# Substitutions in a minibinder against a Chitinophaga lipocalin-like protein

The target is a lipocalin-like domain-containing protein from Chitinophaga.

Target sequence: MKKILVLSLLAFTACKKDNATVQQLDYKGKWNISRTISKEYTLNNGDTIFTKNDTSTFEHGAAYIDFQLNNKGGGDVLLYRNGGIDSMSYEAMTHAFFHLDSTLCEITSLADSSFNFNTLIFDNTTVPDKIQVTQDFFILSR

Starting binder: SLEELIASQQRRIEAIMDRLAGVLEDLRSGKADVGAVDKINSILEEYEEASERLEALIEAYENQ

The predicted pose of the binder on its target:
């Protein structure tokens, strides 16, 4: 609730100050999933050891993600893949970051027909001196 | 003015998120270690504090 008010004012003041474009809603709507990359690795005293690095590719229209965003920094994101639907709650942060449920997402590329973002999850409760990292990269087009 | 304070806090939030993007780039390029988690959590905590202050300023602005 409070984050919605912050997003709205950020958009308002940014538009007035420097002709800056607020791009948090530029990725609203349906995107075809061209490719996903799932990475899992361990950080251990400066070493990085990969345990998963899988790429999945999809024919156009076979999988998609739909950002059903409202104008207040919230909404629902629906992921259609493999005949199933996953629903997640969206919360805006800045124009380059958002949350899906509790997972941090970073936008790495955004254009009219291309949208790339990734998720980041840390798991450090299993092995105290080892941190497992899980990242899913979404390469989207429309 | 409240408008000036709001704009200043927005710039601070942008700077905080730029630092986060830098740490995440280090992670993706294999330059990060276990200290990256503490950095990310600290930056996100800083963001939450700045965001709460910004909400308070907006509320004050809306009530004048």
């Amino acid at each position: 609730m409070k984050k919605i008010l912050v997003l709205s004012l950020l958009a308002f003041t940014a538009c007035k100050k420097d002709n800056a474009t607020v791009q948090q809603l530029d990725y609203k709507g349906k995107w075809n999933i061209s490719r996903t990359i799932s990475k899992e690795y361990t950080l251990n005293n400066g070493d990085t050891i990969f345990t998963k690095n899988d790429t999945s590719t999809f024919e156009h229209g076979a999988a998609y993600i739909d950002f059903q965003l409202n104008n207040k920094g919230g909404g629902d994101v629906l992921l259609y893949r493999n005949g199933g639907i996953d629903s997640m709650s969206y919360e805006a942060m800045t124009h380059a970051f958002f949350h899906l449920d509790s997972t941090l997402c970073e936008i790495t590329s955004l254009a009219d027909s291309s949208f790339n973002f990734n998720t980041l999850i840390f798991d450090n409760t299993t092995v105290p001196d080892k941190i497992q990292v899980t990242q899913d990269f979404f390469i989207l087009s429309r | 003015s409240l408008e000036e304070l709001i704009a200043s806090q927005q710039r601070r939030i942008e700077a905080i998120m730029d630092r986060l993007a830098g740490v995440l780039e280090d992670l993706r390029s294999g330059k990060a270690d276990v200290g990256a988690v503490d950095k990310i959590n600290s930056i996100l905590e800083e963001y939450e504090e700045a965001s709460e202050r910004l909400e308070a300023l907006i509320e004050a602005y809306e009530n004048q």

None of these binders has been made or tested, so every structure and outcome here is a computed prediction.

## V34S

What happens when serine replaces the binder's V34, in helix 2?

The ranking hardly moves, and V34 stays. Valine packs against target I131, whereas serine lies against target D129. Trading a hydrophobic contact for a polar neighbor appears to cost little here.

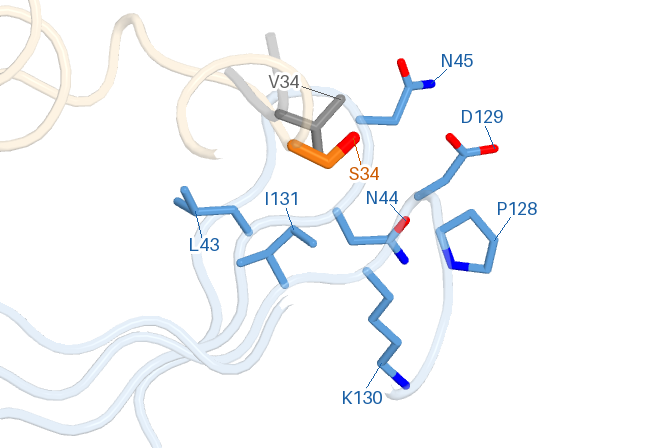
V34S near target D129 and I131, with the old side chain gray, the new one orange and target residues blue. In every panel, a dashed line is a polar contact in that particular model; a bond that most other predictions lack is treated as absent in the text.

## L44V and L54F

How does the binder fare with L44V and L54F, both in helix 2?

It ranks lower, and both are dropped. L44 only grazes target M93, and L54 has no lasting target contact. The variant cannot be placed reliably on the target. Resizing these hydrophobic side chains may disturb the binder's own packing, but neither substitution is tested alone.

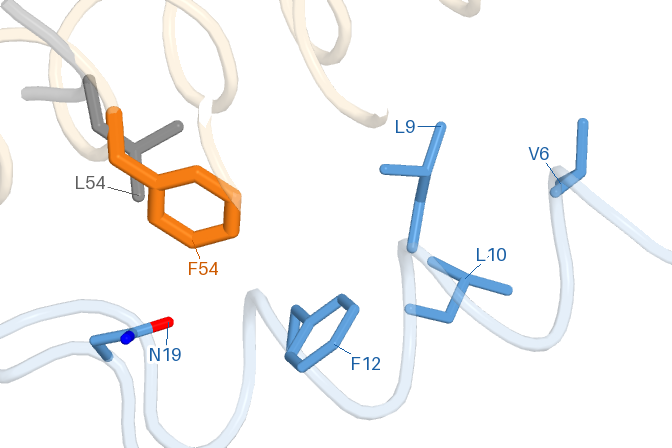
L54F with target L9, L10 and F12.

## I13F and E55R

What comes of pairing I13F in helix 1 with E55R in helix 2?

The pair ranks lower than the starting design and is discarded. Originally, I13 brushes target T94 and E55 brushes target K3. Afterward the binding arrangement is uncertain, which such faint contacts do not explain.

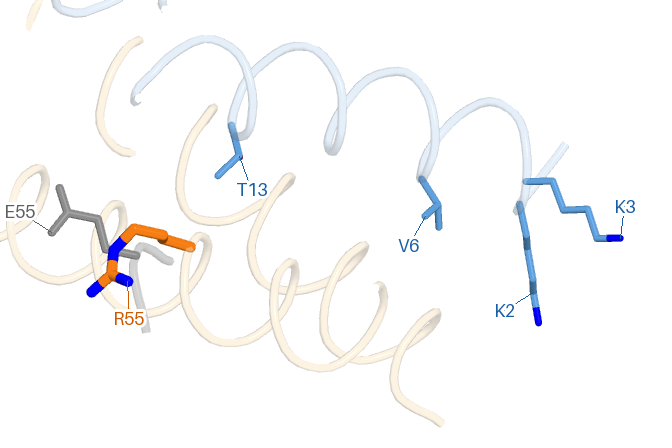
E55R with target K2, K3 and V6.

## E55S

Does E55S alone make a difference?

This variant ranks about level, so the starting design stands. Serine gives up the light touch on target K3, and the binder shifts. Any attraction between that lysine and the glutamate seems to matter little.

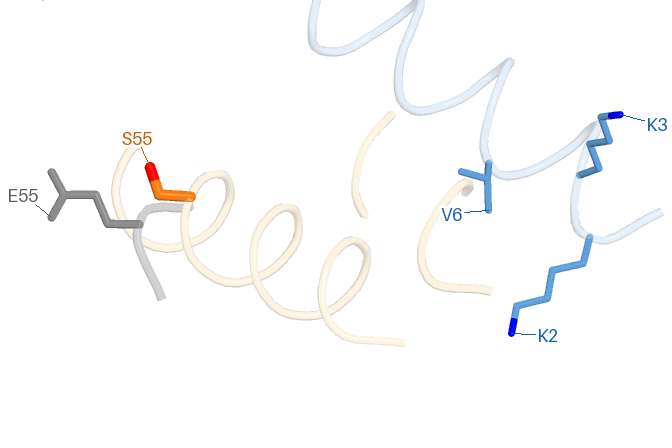
E55S with target K2, K3 and V6.

## I13Q, R28Y, V37L and R53I

What if I13Q and R28Y in helix 1 come together with V37L and R53I in helix 2?

The combination ranks higher and becomes the best design so far. R28 forms a salt bridge with target E106 and rests on target F137. Tyrosine instead packs against target L120 and Q135 and hydrogen-bonds to the latter, a plausible fit for a ring with a polar tip. The longer L37 keeps valine's contacts with target F122 and I131 and also reaches N124. Q13 skims target L7 as well as T94, while position 53 stays out of steady contact.

As the binder moves, its E14 gains packing on target T94 and hydrogen bonds to target H95, including the backbone. Binder L24 loses target E106, and binder L27 loses target L120. No single substitution can take the credit.

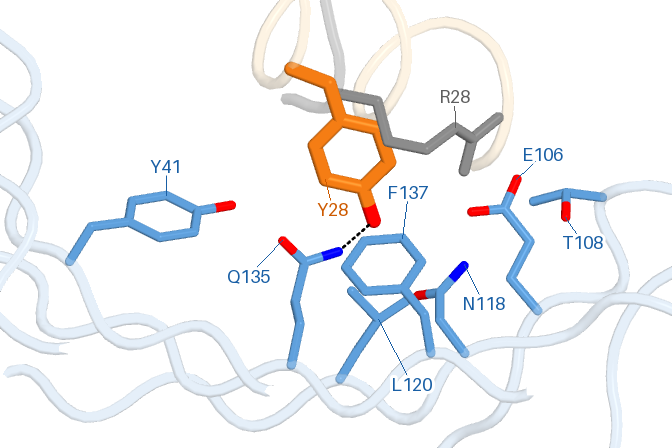
R28Y with target E106, L120, Q135 and F137.

## A7E

What does a negative charge from A7E do early in helix 1?

It leaves the ranking much the same and is not kept. Alanine barely reaches target D18, and glutamate finds no steady partner.

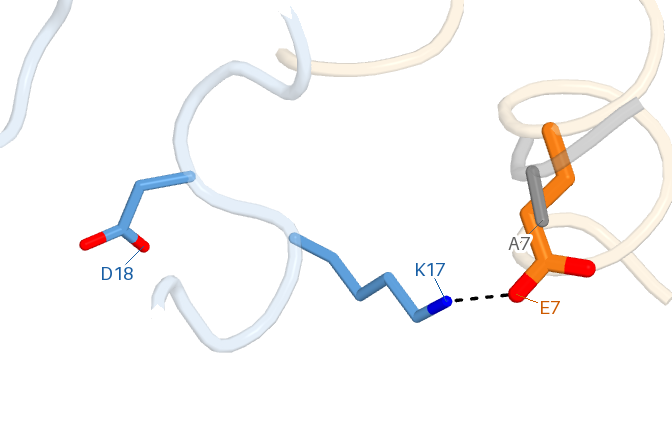
A7E with target K17 and D18.

## E14R and Y47F

How do E14R in helix 1 and Y47F in helix 2 affect the design?

They rank far lower and are dropped. E14 hydrogen-bonds to target H95 and Y47 lies against target M93, but the variant has no dependable placement. Arginine reverses the charge and cannot accept hydrogen bonds as glutamate does. That is a likely cause, though losing the tyrosine hydroxyl could contribute.

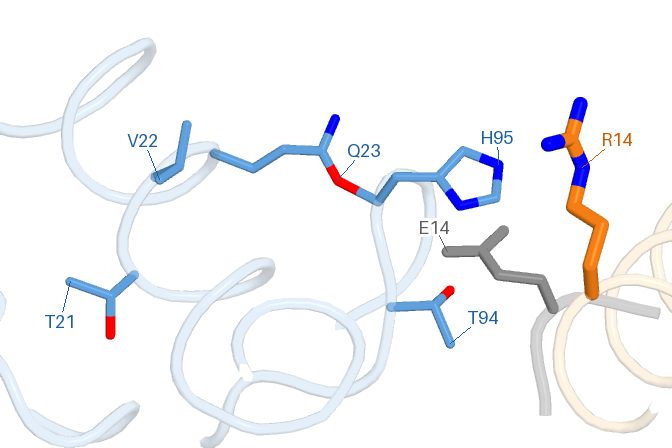
E14R with target T94 and H95.

## E48K

And what about reversing a charge in helix 2, with E48K?

The variant ranks lower, so E48 remains. Its slight contact with target K3 disappears, the binder shifts, and binder Y28 loses its hydrogen bond to target Q135. Repulsion between the lysines may prompt the movement.

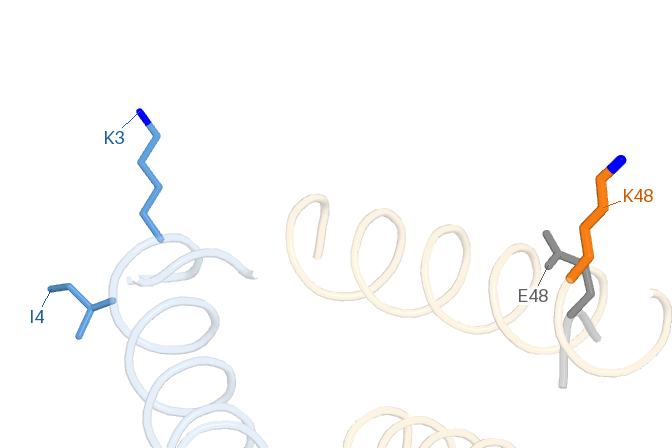
E48K with target K3 and I4.

## E14R and L24I

Where does E14R land when its partner is L24I, also in helix 1?

It ranks far lower than the best design so far, and neither substitution is kept. L24 sits against target F97 and F122, and E14 against target T94 and H95. No reliable complex emerges after the change. Isoleucine's branching might fit the aromatic patch poorly, but E14R could account for the drop by itself.

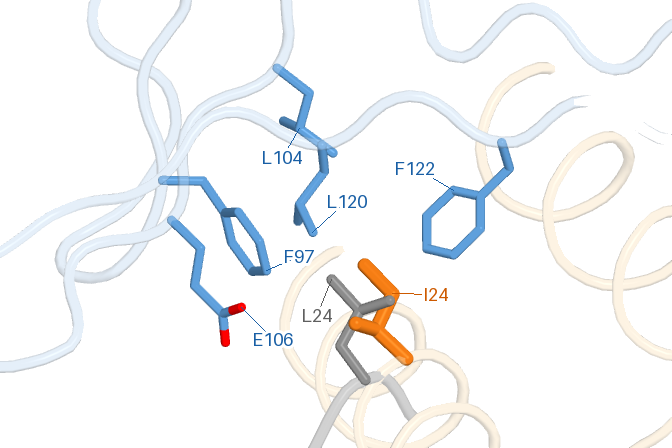
L24I with target F97, L120 and F122.

## Q10R and A36V

What follows from Q10R in helix 1 plus A36V in helix 2?

This variant ranks higher, and both substitutions carry forward. Position 10 loses a glancing contact with target L10, while position 36, previously without a partner, now grazes target I131. The added hydrophobic surface or the accompanying shift may help, but these small changes do not settle the cause.

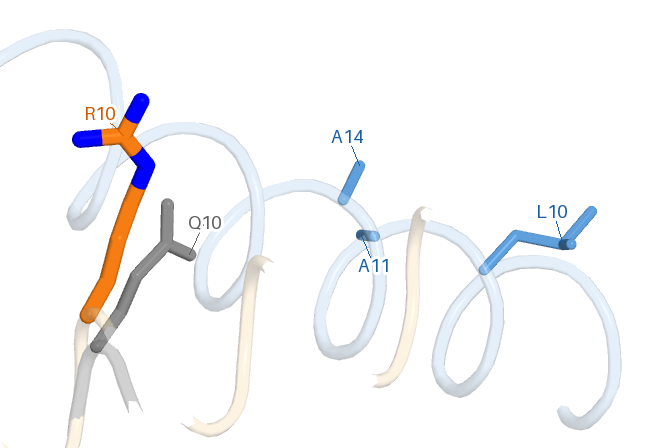
Q10R with target L10, A11 and A14.

## L27I and Y28R

Do the neighboring helix 1 substitutions L27I and Y28R move the ranking?

They leave it about even and are not adopted. Isoleucine keeps leucine's contacts with target L43 and F122 and adds Y41. Arginine exchanges packing on target Q135 for a salt bridge with target E106, which binder L24 also meets as the complex adjusts. The gains and losses may offset each other.

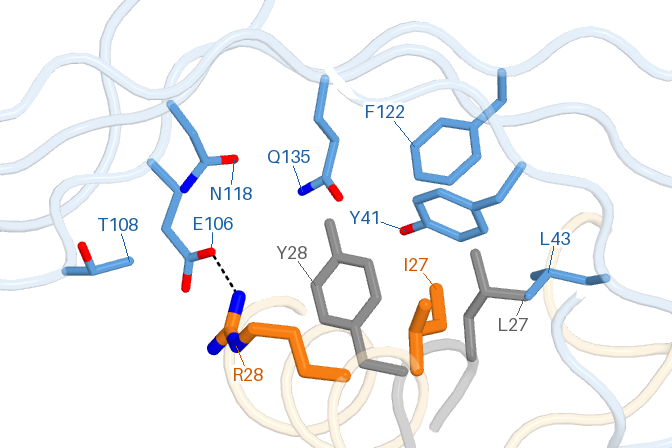
L27I and Y28R with target Y41, L43, E106, F122 and Q135.

## E14R and G30A

What results when E14R accompanies G30A, in the binder's loop?

The design ranks far lower, and the pair is set aside. R14 still rests against target H95 but loses glutamate's hydrogen bonds to it and the packing on target T94. In the shifted complex, binder D18 hydrogen-bonds to target H95, apparently without making up the loss. Position 30 merely trades a light touch on target G46 for one on T48, so E14R is the likelier cause.

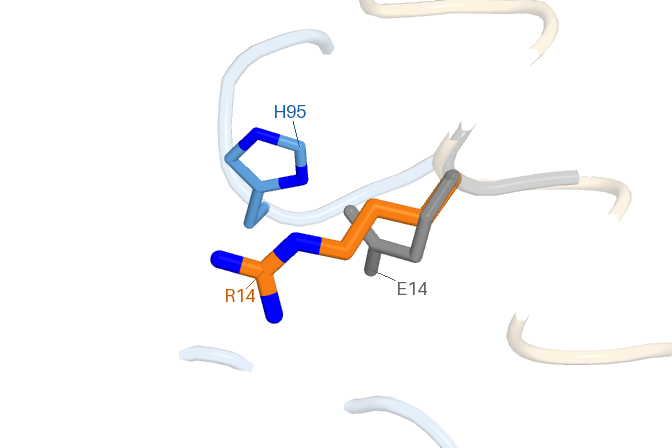
E14R with target H95, the old binder overlaid on the new pose.

## E14T and L27Y

How does helix 1 respond to E14T with L27Y?

The result ranks far lower, so E14 and L27 stay. Before the change, E14 bonds to target H95 and L27 packs against target L43 and F122; after it, the binder's position is unclear. Threonine may be too short to replace glutamate, and tyrosine may crowd the leucine site, but the effects cannot be separated.

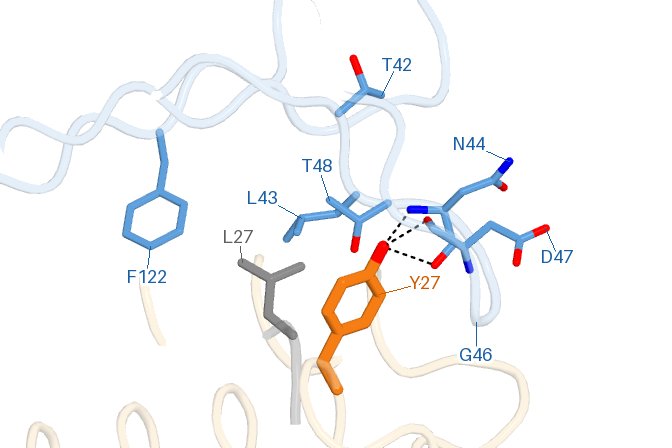
L27Y with target L43, T48 and F122.

## G30T

What does G30T do on its own in the loop?

The ranking is essentially unchanged, and glycine is retained. The binder shifts, and a faint contact moves from target G46 to T48, as with alanine. This tolerance further suggests that E14R drives the drop seen alongside G30A.

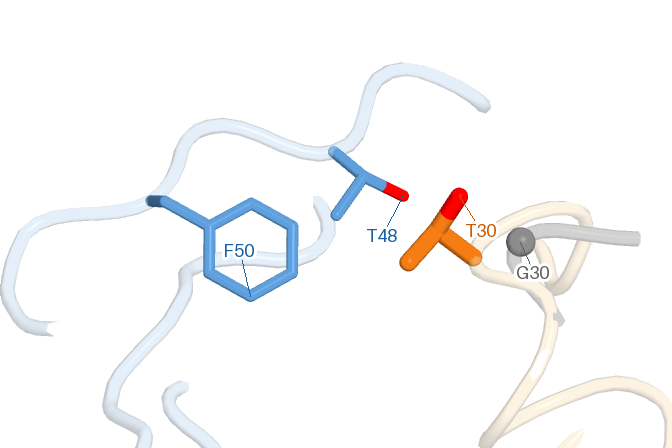
G30T with target T48 and F50, the old binder overlaid on the new pose.

## R12L

What is the effect of R12L in helix 1?

It ranks higher, giving a new best design so far. Neither side chain steadily touches the target, but the binder resettles so that its I6 and Y61 pack against target A20. The benefit seems indirect, perhaps arising from altered packing or charge within the binder.

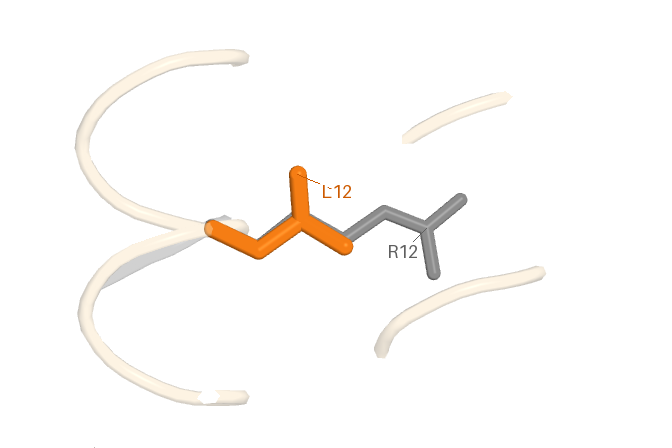
R12L, the old binder overlaid on the new pose, with no target residue near enough to draw.

## Y28R

How does restoring the original arginine with Y28R compare?

The two rank about equally, and tyrosine stays. Y28 now hydrogen-bonds to target E106 and N118 and leans on Q135. Arginine replaces these contacts with a salt bridge to target E106. With the shift, binder L24 gains target E106 and binder Y61 loses target A20. This polar patch appears to accept either chemistry.

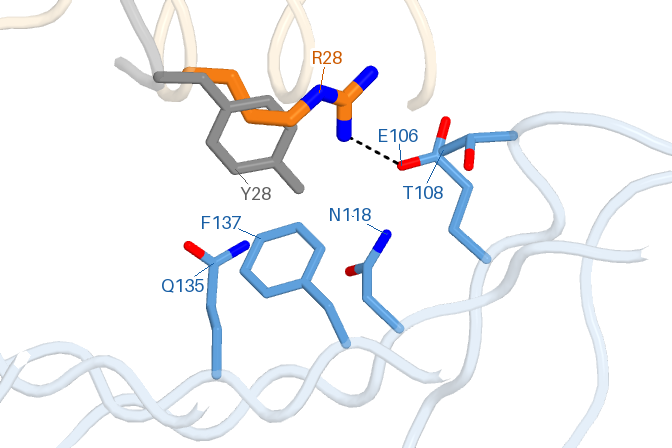
Y28R with target E106, N118 and Q135.

## The final design

The overall best carries Q10R, R12L, I13Q, R28Y, A36V, V37L and R53I. It ranks far higher than the start, and its interface is predicted with confidence.

Final binder: SLEELIASQRRLQEAIMDRLAGVLEDLYSGKADVGVLDKINSILEEYEEASEILEALIEAYENQ

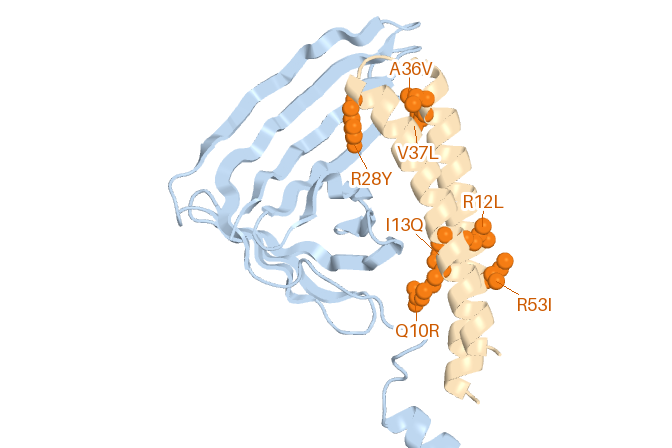
The final complex, with the target pale blue, the binder pale orange and side chains that differ from the start as orange spheres.

## What does this target want from a binder?

The predictions favor a hydrophobic face spanning both helices. Binder M17, L20, A21 and L24 cover target F97, and binder L27 meets target L43 and L120. From helix 2, L37 and I40 rest on target F122, and Y47 on target M93. Residues toward the binder's ends, including I6, R10, I58 and Y61, add packing around target K17, A20 and T21.

Among polar contacts, the predictions favor glutamate at binder position 14, hydrogen-bonded to target H95. Every variant replacing it ranks far lower, although each includes a second substitution. Position 28 accepts tyrosine or arginine near target E106, and positions 7, 30, 34 and 55 tolerate the single substitutions tried.

The predictions argue against replacing E14, placing lysine at 48, and the pairs L44V with L54F and I13F with E55R. They also favor leucine over arginine at 12, so positions outside the interface deserve attention too.